The target is an ASCH domain-containing protein from Chloroflexota.

Target sequence: MNPDEDDIQRAWQTYLAALPPDHPHRARPLPAAWSFGDSPEMADELGGLVCAGIKTATCSLMWGYEMGVDPMPQVGDLSLILDGRGRVMALIETVELRQRAYEDVDAVFAAEEGEDDRSLQSWREGHWRYFTRECQTLGRTFTPQAPLLCERFRLVWRAGEV

Starting binder sequence: MGRPPKPVKKLMQEVDKLSPEEQKIAHDYFKQLLEAGDNLKKIEEIVDDFKEKVKGNPEAFEKIGKLYLEMHLAYVARQ

In silico complex, binder last:
Amino acid sequence: MNPDEDDIQRAWQTYLAALPPDHPHRARPLPAAWSFGDSPEMADELGGLVCAGIKTATCSLMWGYEMGVDPMPQVGDLSLILDGRGRVMALIETVELRQRAYEDVDAVFAAEEGEDDRSLQSWREGHWRYFTRECQTLGRTFTPQAPLLCERFRLVWRAGEV
Amino acid sequence: MGRPPKPVKKLMQEVDKLSPEEQKIAHDYFKQLLEAGDNLKKIEEIVDDFKEKVKGNPEAFEKIGKLYLEMHLAYVARQ
Repeated sequence: MNPDEDDIQRAWQTYLAALPPDHPHRARPLPAAWSFGDSPEMADELGGLVCAGIKTATCSLMWGYEMGVDPMPQVGDLSLILDGRGRVMALIETVELRQRAYEDVDAVFAAEEGEDDRSLQSWREGHWRYFTRECQTLGRTFTPQAPLLCERFRLVWRAGEV
Repeated sequence: MGRPPKPVKKLMQEVDKLSPEEQKIAHDYFKQLLEAGDNLKKIEEIVDDFKEKVKGNPEAFEKIGKLYLEMHLAYVARQ
């Protein structure tokens, strides 16, 4: 799946055009654009949960940031969330970052991540499968102690709102 | 689910397209790079070995082998 750069630019300009003239976001650069998960199907599903207000959190392996060239997210970052075709679904703002081991994630965070039935058990099962695949890519063995970056965000705007 | 860094996400997607045997070759290749650290002679040998193992699928080197190498070299340079 490739980002649709024209759609990304149009979505950002559409969002900005609806803001008051002195809104601080007008001074911000084009936000990073990305999708949840590693497949077009996950991007559609998880982005849809964000648009519905159900998904307000996400988590990532810290080891991926250690090995990658991309910077760690920071509180206040804006992100354009892409669907499975690389088109913008939403604008979100990162409001909290916290590092926790996989085994230390609790039921409150699992519910905020909003996936499946929102239970801790379902969260553990789904994330174990996902992070096992990511660890294989990183040359690591996934364990319950694996450090996660736990991120909370707020929905700023849904693309297509008129 | 998370937001892996762009090169990690790209590798996950491209490796998933490979056969199980080629996936193991790709994963072993990166493990060998990690073990080699900044030893350029060992890195070169590991890259040459990977090229030989995937010569029947030259896109594997272009899409996966090079990206793993670039990621490793960038990581080593920051250490």

Every structure and effect on binding here is a computed prediction, not a measurement.

True or false: with Leu11Ser, at a first-helix position touching the target's Thr137, the binder is predicted to bind less well than the starting design.

True, much less well, and no reliable pose emerges. Small, polar serine probably cannot replace leucine's hydrophobic packing.

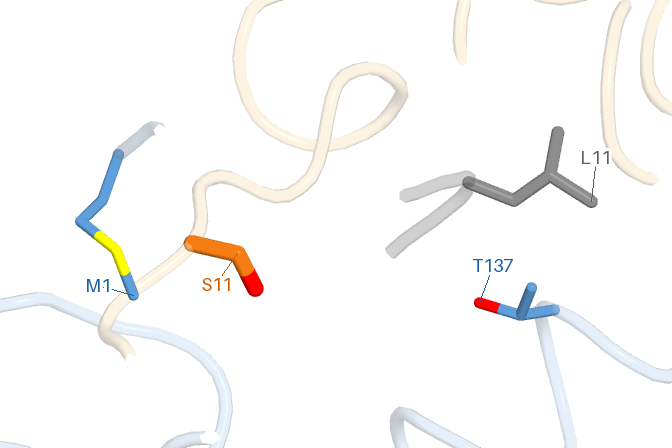
Leu11Ser overlaid on the earlier pose near the target's Met1 and Thr137, with the old side chain gray, the new orange and target residues blue. In every panel, a dashed line is a polar contact in that particular model; the discussion ignores those that don't recur across predictions.

Would Leu34Met, replacing a second-helix leucine resting on the target's Gly139, outcompete the starting design?

No, it is predicted to lose. Methionine only grazes the target's Leu138 and Gly139, perhaps being too flexible to settle there.

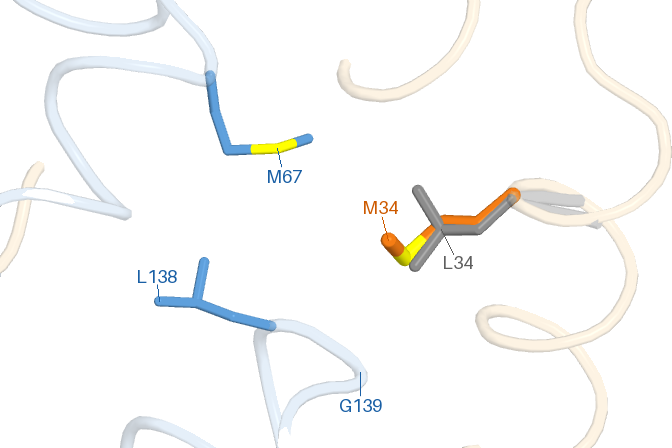
Leu34Met beside the target's Met67, Leu138 and Gly139.

The binder's Phe30 touches the target's Met67 and Leu138, and its Tyr75 touches Glu66 and Met67. Does Phe30Leu/Tyr75Trp improve recognition?

No, predicted recognition worsens sharply. Leucine keeps only Leu138, and tryptophan just brushes Glu66. Losing the packing around Met67 may explain this, but neither substitution can be singled out.

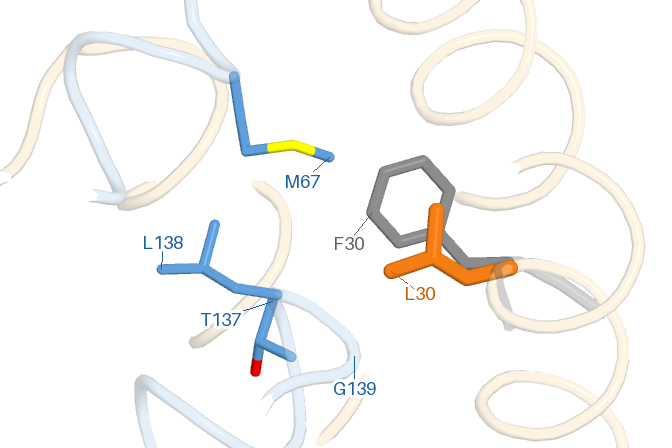
Phe30Leu beside the target's Met67, Thr137, Leu138 and Gly139.

Is Leu34Tyr, again replacing the leucine on the target's Gly139, likely to hurt the interaction?

No, it is predicted to help, and this variant becomes the current lead. Tyrosine packs against the target's Met67, Gly139 and Arg140 and hydrogen-bonds to Arg140. A rigid ring with a polar tip seems to suit this partly greasy, partly charged patch.

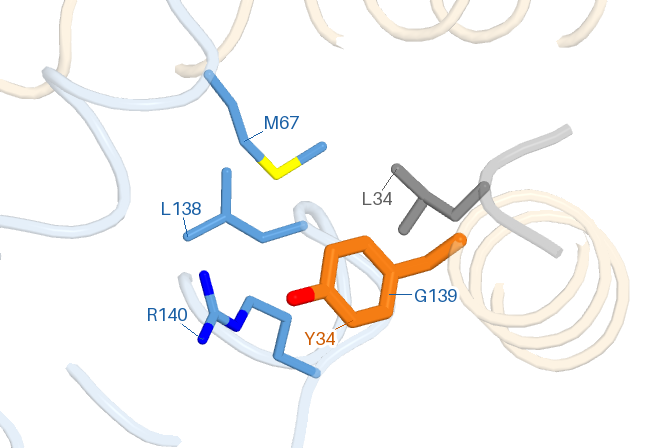
Leu34Tyr beside the target's Met67, Leu138, Gly139 and Arg140.

The binder's Tyr68, in the fourth helix, touches the target's Met67 and Leu138 and hydrogen-bonds to the Leu138 backbone. Where does Tyr68Leu land relative to the current lead?

Far below it in predicted binding. Leucine loses these contacts and only skims the target's Thr137, apparently lacking the necessary reach.

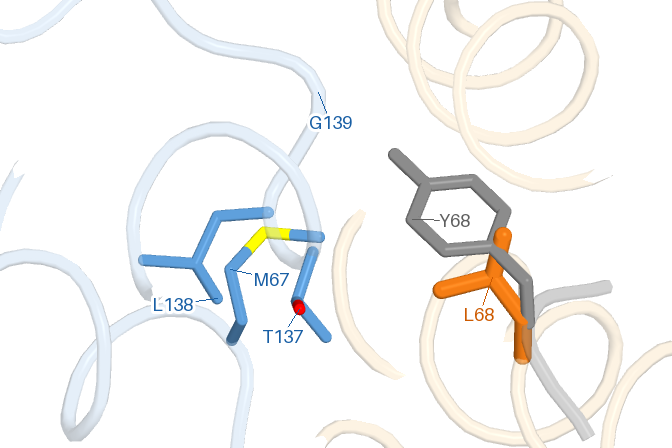
Tyr68Leu beside the target's Met67, Thr137, Leu138 and Gly139.

Following Tyr68Phe, at that same contact with the target's Met67 and Leu138, how does the binder compare with the current lead?

It is predicted to bind worse. Phenylalanine preserves the packing but cannot make the hydrogen bond. The drop is smaller than with leucine, suggesting that ring and hydroxyl both contribute.

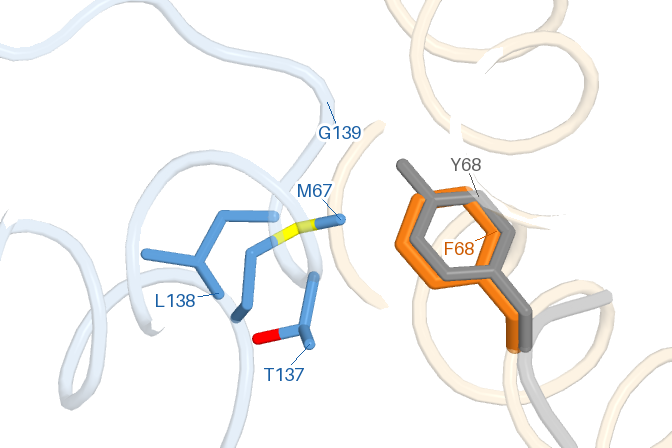
Tyr68Phe beside the target's Met67, Thr137, Leu138 and Gly139.

The binder's Pro4, in its N-terminal loop, touches the target's Tyr130, while its Tyr34 meets Met67, Gly139 and Arg140. True or false: with Pro4Asp/Tyr34Arg, predicted binding falls short of the current lead's.

True, by a wide margin, and the binder has no dependable placement. Both substitutions put charges where rings had packed, so either or both could be responsible.

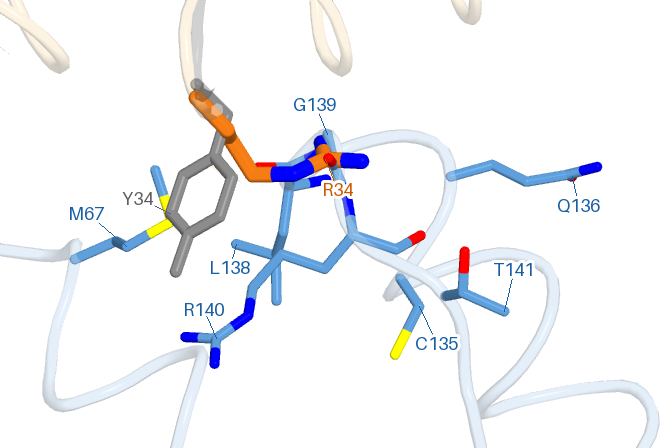
Tyr34Arg overlaid on the earlier pose near the target's Met67, Gly139 and Arg140.

Would Arg3Ala, replacing a loop arginine that lies against the target's Trp34, outcompete the current lead?

No, it is predicted to lose badly. Alanine still touches Trp34, so the local contacts explain little. The binder's Tyr34 loses its packing on the target's Gly139 and Arg140, hinting that arginine helps position the whole binder.

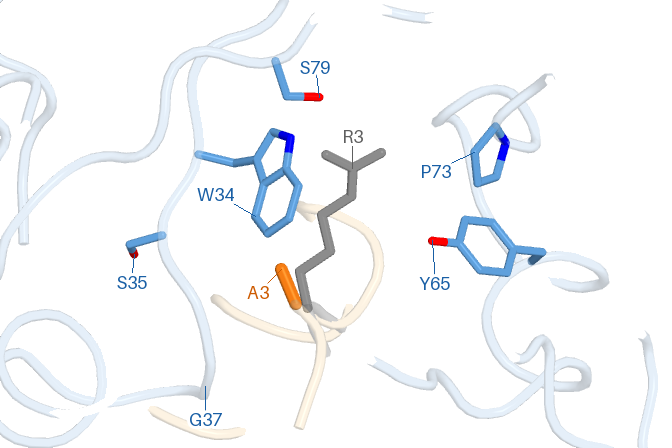
Arg3Ala near the target's Trp34, Ser35, Tyr65 and Pro73.

The binder's Met12, in the first helix, spans the target's Asp38, Tyr130, Arg133, Glu134 and Thr137. Does Met12Ile improve recognition?

No, predicted recognition is much poorer. Isoleucine no longer reaches Tyr130 or Arg133. This site probably needs methionine's long, unbranched chain, and hydrophobicity alone seems insufficient.

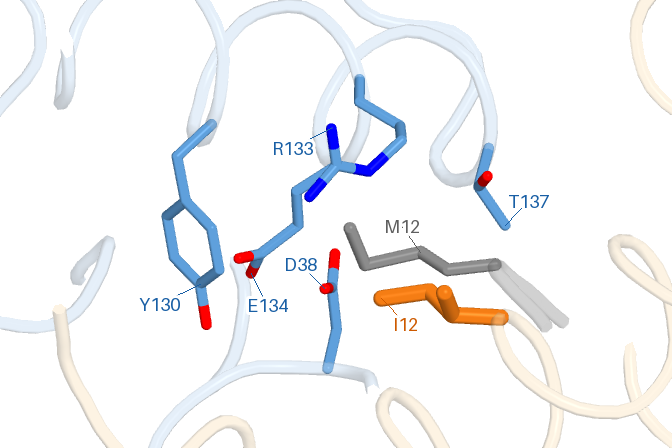
Met12Ile among the target's Asp38, Tyr130, Arg133, Glu134 and Thr137.

Is Tyr34Arg alone, replacing the ring that meets the target's Met67, Gly139 and Arg140, likely to hurt the interaction?

Yes, it is expected to. Arginine still packs against Gly139 and Arg140, but gives up Met67 and the hydrogen bond, and its positive charge probably repels Arg140. The setback is milder than with Pro4Asp/Tyr34Arg, suggesting that the aspartate added to that loss.

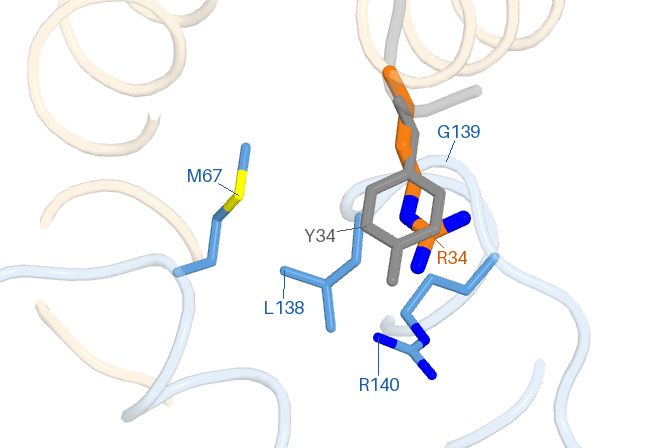
Tyr34Arg beside the target's Met67, Leu138, Gly139 and Arg140.

Where does Pro4Ile, replacing the proline against the target's Tyr130, land relative to the current lead?

Above it in predicted binding, so the substitution is kept alongside Leu34Tyr. Isoleucine touches the target's Glu134 as well as Tyr130, and the binder's Gly2 gains a backbone hydrogen bond to Tyr130. A larger nonpolar group seems to fit here, whereas aspartate might be repelled by Glu134.

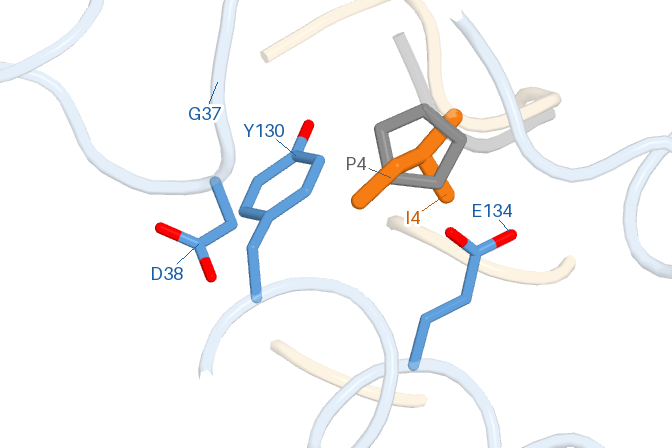
Pro4Ile near the target's Gly37, Asp38, Tyr130 and Glu134.

The binder's Pro7, in the first helix, grazes the target's Gly68, Val69 and Asp70, while its Leu33 makes no lasting target contact. Following Pro7Leu/Leu33Ile, how does the binder compare with the current lead?

It is predicted to bind better, and both substitutions carry forward. Leu7 packs against the target's Val69, while Ile33 still has no stable contact. That hydrophobic pairing is a plausible cause, though neither substitution is tested alone.

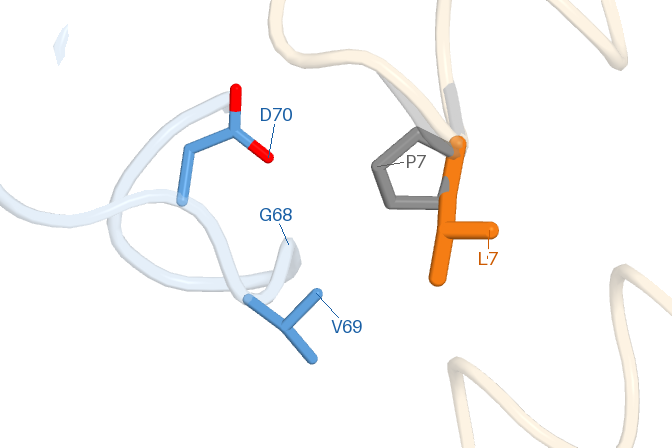
Pro7Leu beside the target's Gly68, Val69 and Asp70.

True or false: with Tyr68Ile, replacing the tyrosine that touches and hydrogen-bonds to the target's Leu138, predicted binding falls short of the current lead's.

True, far short. Isoleucine makes no sustained contact with the target. As with leucine, a short aliphatic side chain seems unable to bridge the gap.

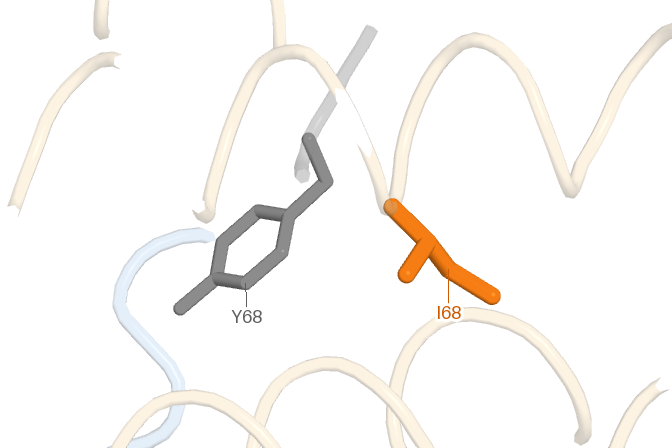
Tyr68Ile with the old binder overlaid on the new pose, and no target residue close enough to draw.

The backbone of the binder's Gly2 hydrogen-bonds to the target's Gly37, Thr58, Cys59 and Tyr130. Would Gly2Arg outcompete the current lead?

No, it is predicted to lose. Arginine packs against Tyr130 but keeps only the bond to Gly37, and the binder's Arg3 takes over the one to Cys59. A bulky side chain probably shifts this closely fitted loop.

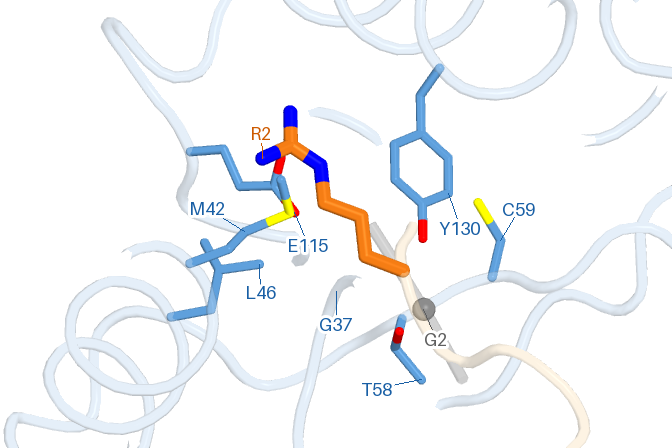
Gly2Arg among the target's Gly37, Thr58, Cys59 and Tyr130.

The binder's His27 touches the target's Gln136, and its Arg78 hydrogen-bonds to the backbone of the target's Glu66, Met67 and Gly68. Does His27Leu/Arg78Lys improve recognition?

No, predicted recognition worsens. Leucine retains the Gln136 contact, while lysine drops the bond to Met67. Arginine's broad guanidinium group may suit this stretch of backbone better, but the two effects cannot be separated.

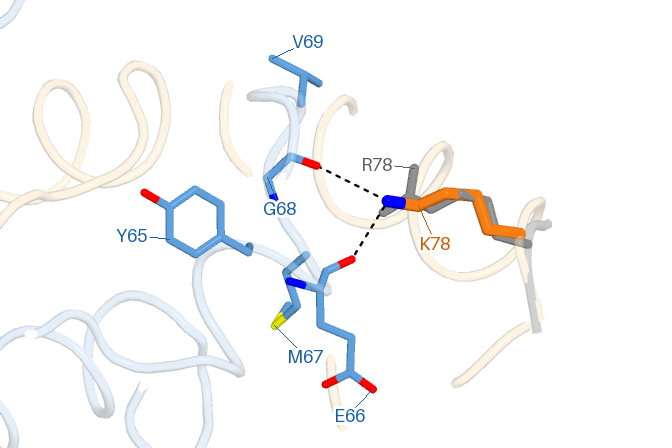
Arg78Lys beside the target's Glu66, Met67 and Gly68.

The binder's Met1 packs against the target's Met42, Gly126, His127 and Tyr130, and its backbone hydrogen-bonds to Glu113, Glu115 and His127. Is Met1Arg likely to hurt the interaction?

No, predicted binding stays about the same, and the current lead stands. Arginine keeps those bonds and most of the packing, and forms salt bridges with the target's Glu115 and Asp116. The cost of partly burying a charge may offset them.

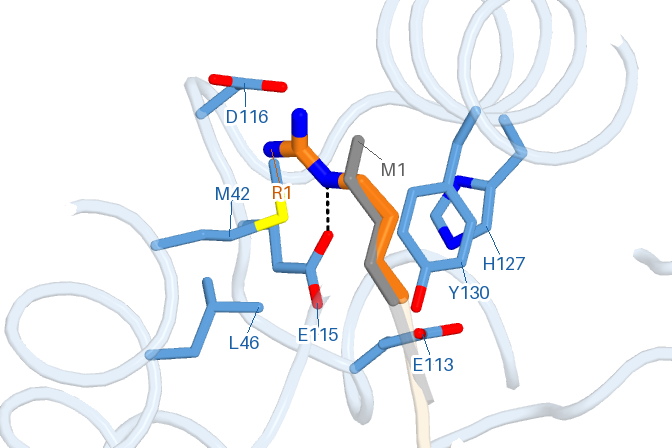
Met1Arg among the target's Met42, Glu115, Asp116, His127 and Tyr130.

The best design carries Pro4Ile/Pro7Leu/Leu33Ile/Tyr34 in place of the original residues, the last from Leu34Tyr. It has a confidently modelled interface and is predicted to bind far better than the starting design.

Final binder sequence: MGRIPKLVKKLMQEVDKLSPEEQKIAHDYFKQIYEAGDNLKKIEEIVDDFKEKVKGNPEAFEKIGKLYLEMHLAYVARQ

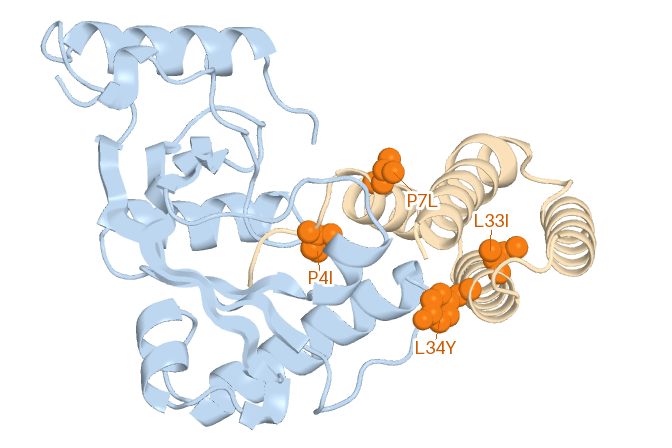
The final complex, with the target pale blue, the binder pale orange and side chains that differ from the start as orange spheres.

So what does this target want from a binder?

The predictions favor a closely fitted N-terminal loop: methionine or arginine at binder position 1, glycine at 2, arginine at 3 and nonpolar isoleucine at 4, against the target's Tyr130 and Glu134. In the first helix, they favor leucine at 11 and methionine at 12, both on the target's Thr137, and possibly leucine at 7, on Val69. Tyrosines at binder positions 34 and 68 supply packing and hydrogen bonds, to the target's Arg140 and Leu138 respectively. The binder's Phe30, Tyr75, His27 and Arg78 seem worth keeping, though they are changed only in pairs.

The predictions argue against bulk at binder position 2, shorter side chains at 3, 11, 12 or 68, losing the hydroxyl at 68, positive charge facing the target's Arg140 and, less certainly, negative charge at binder position 4.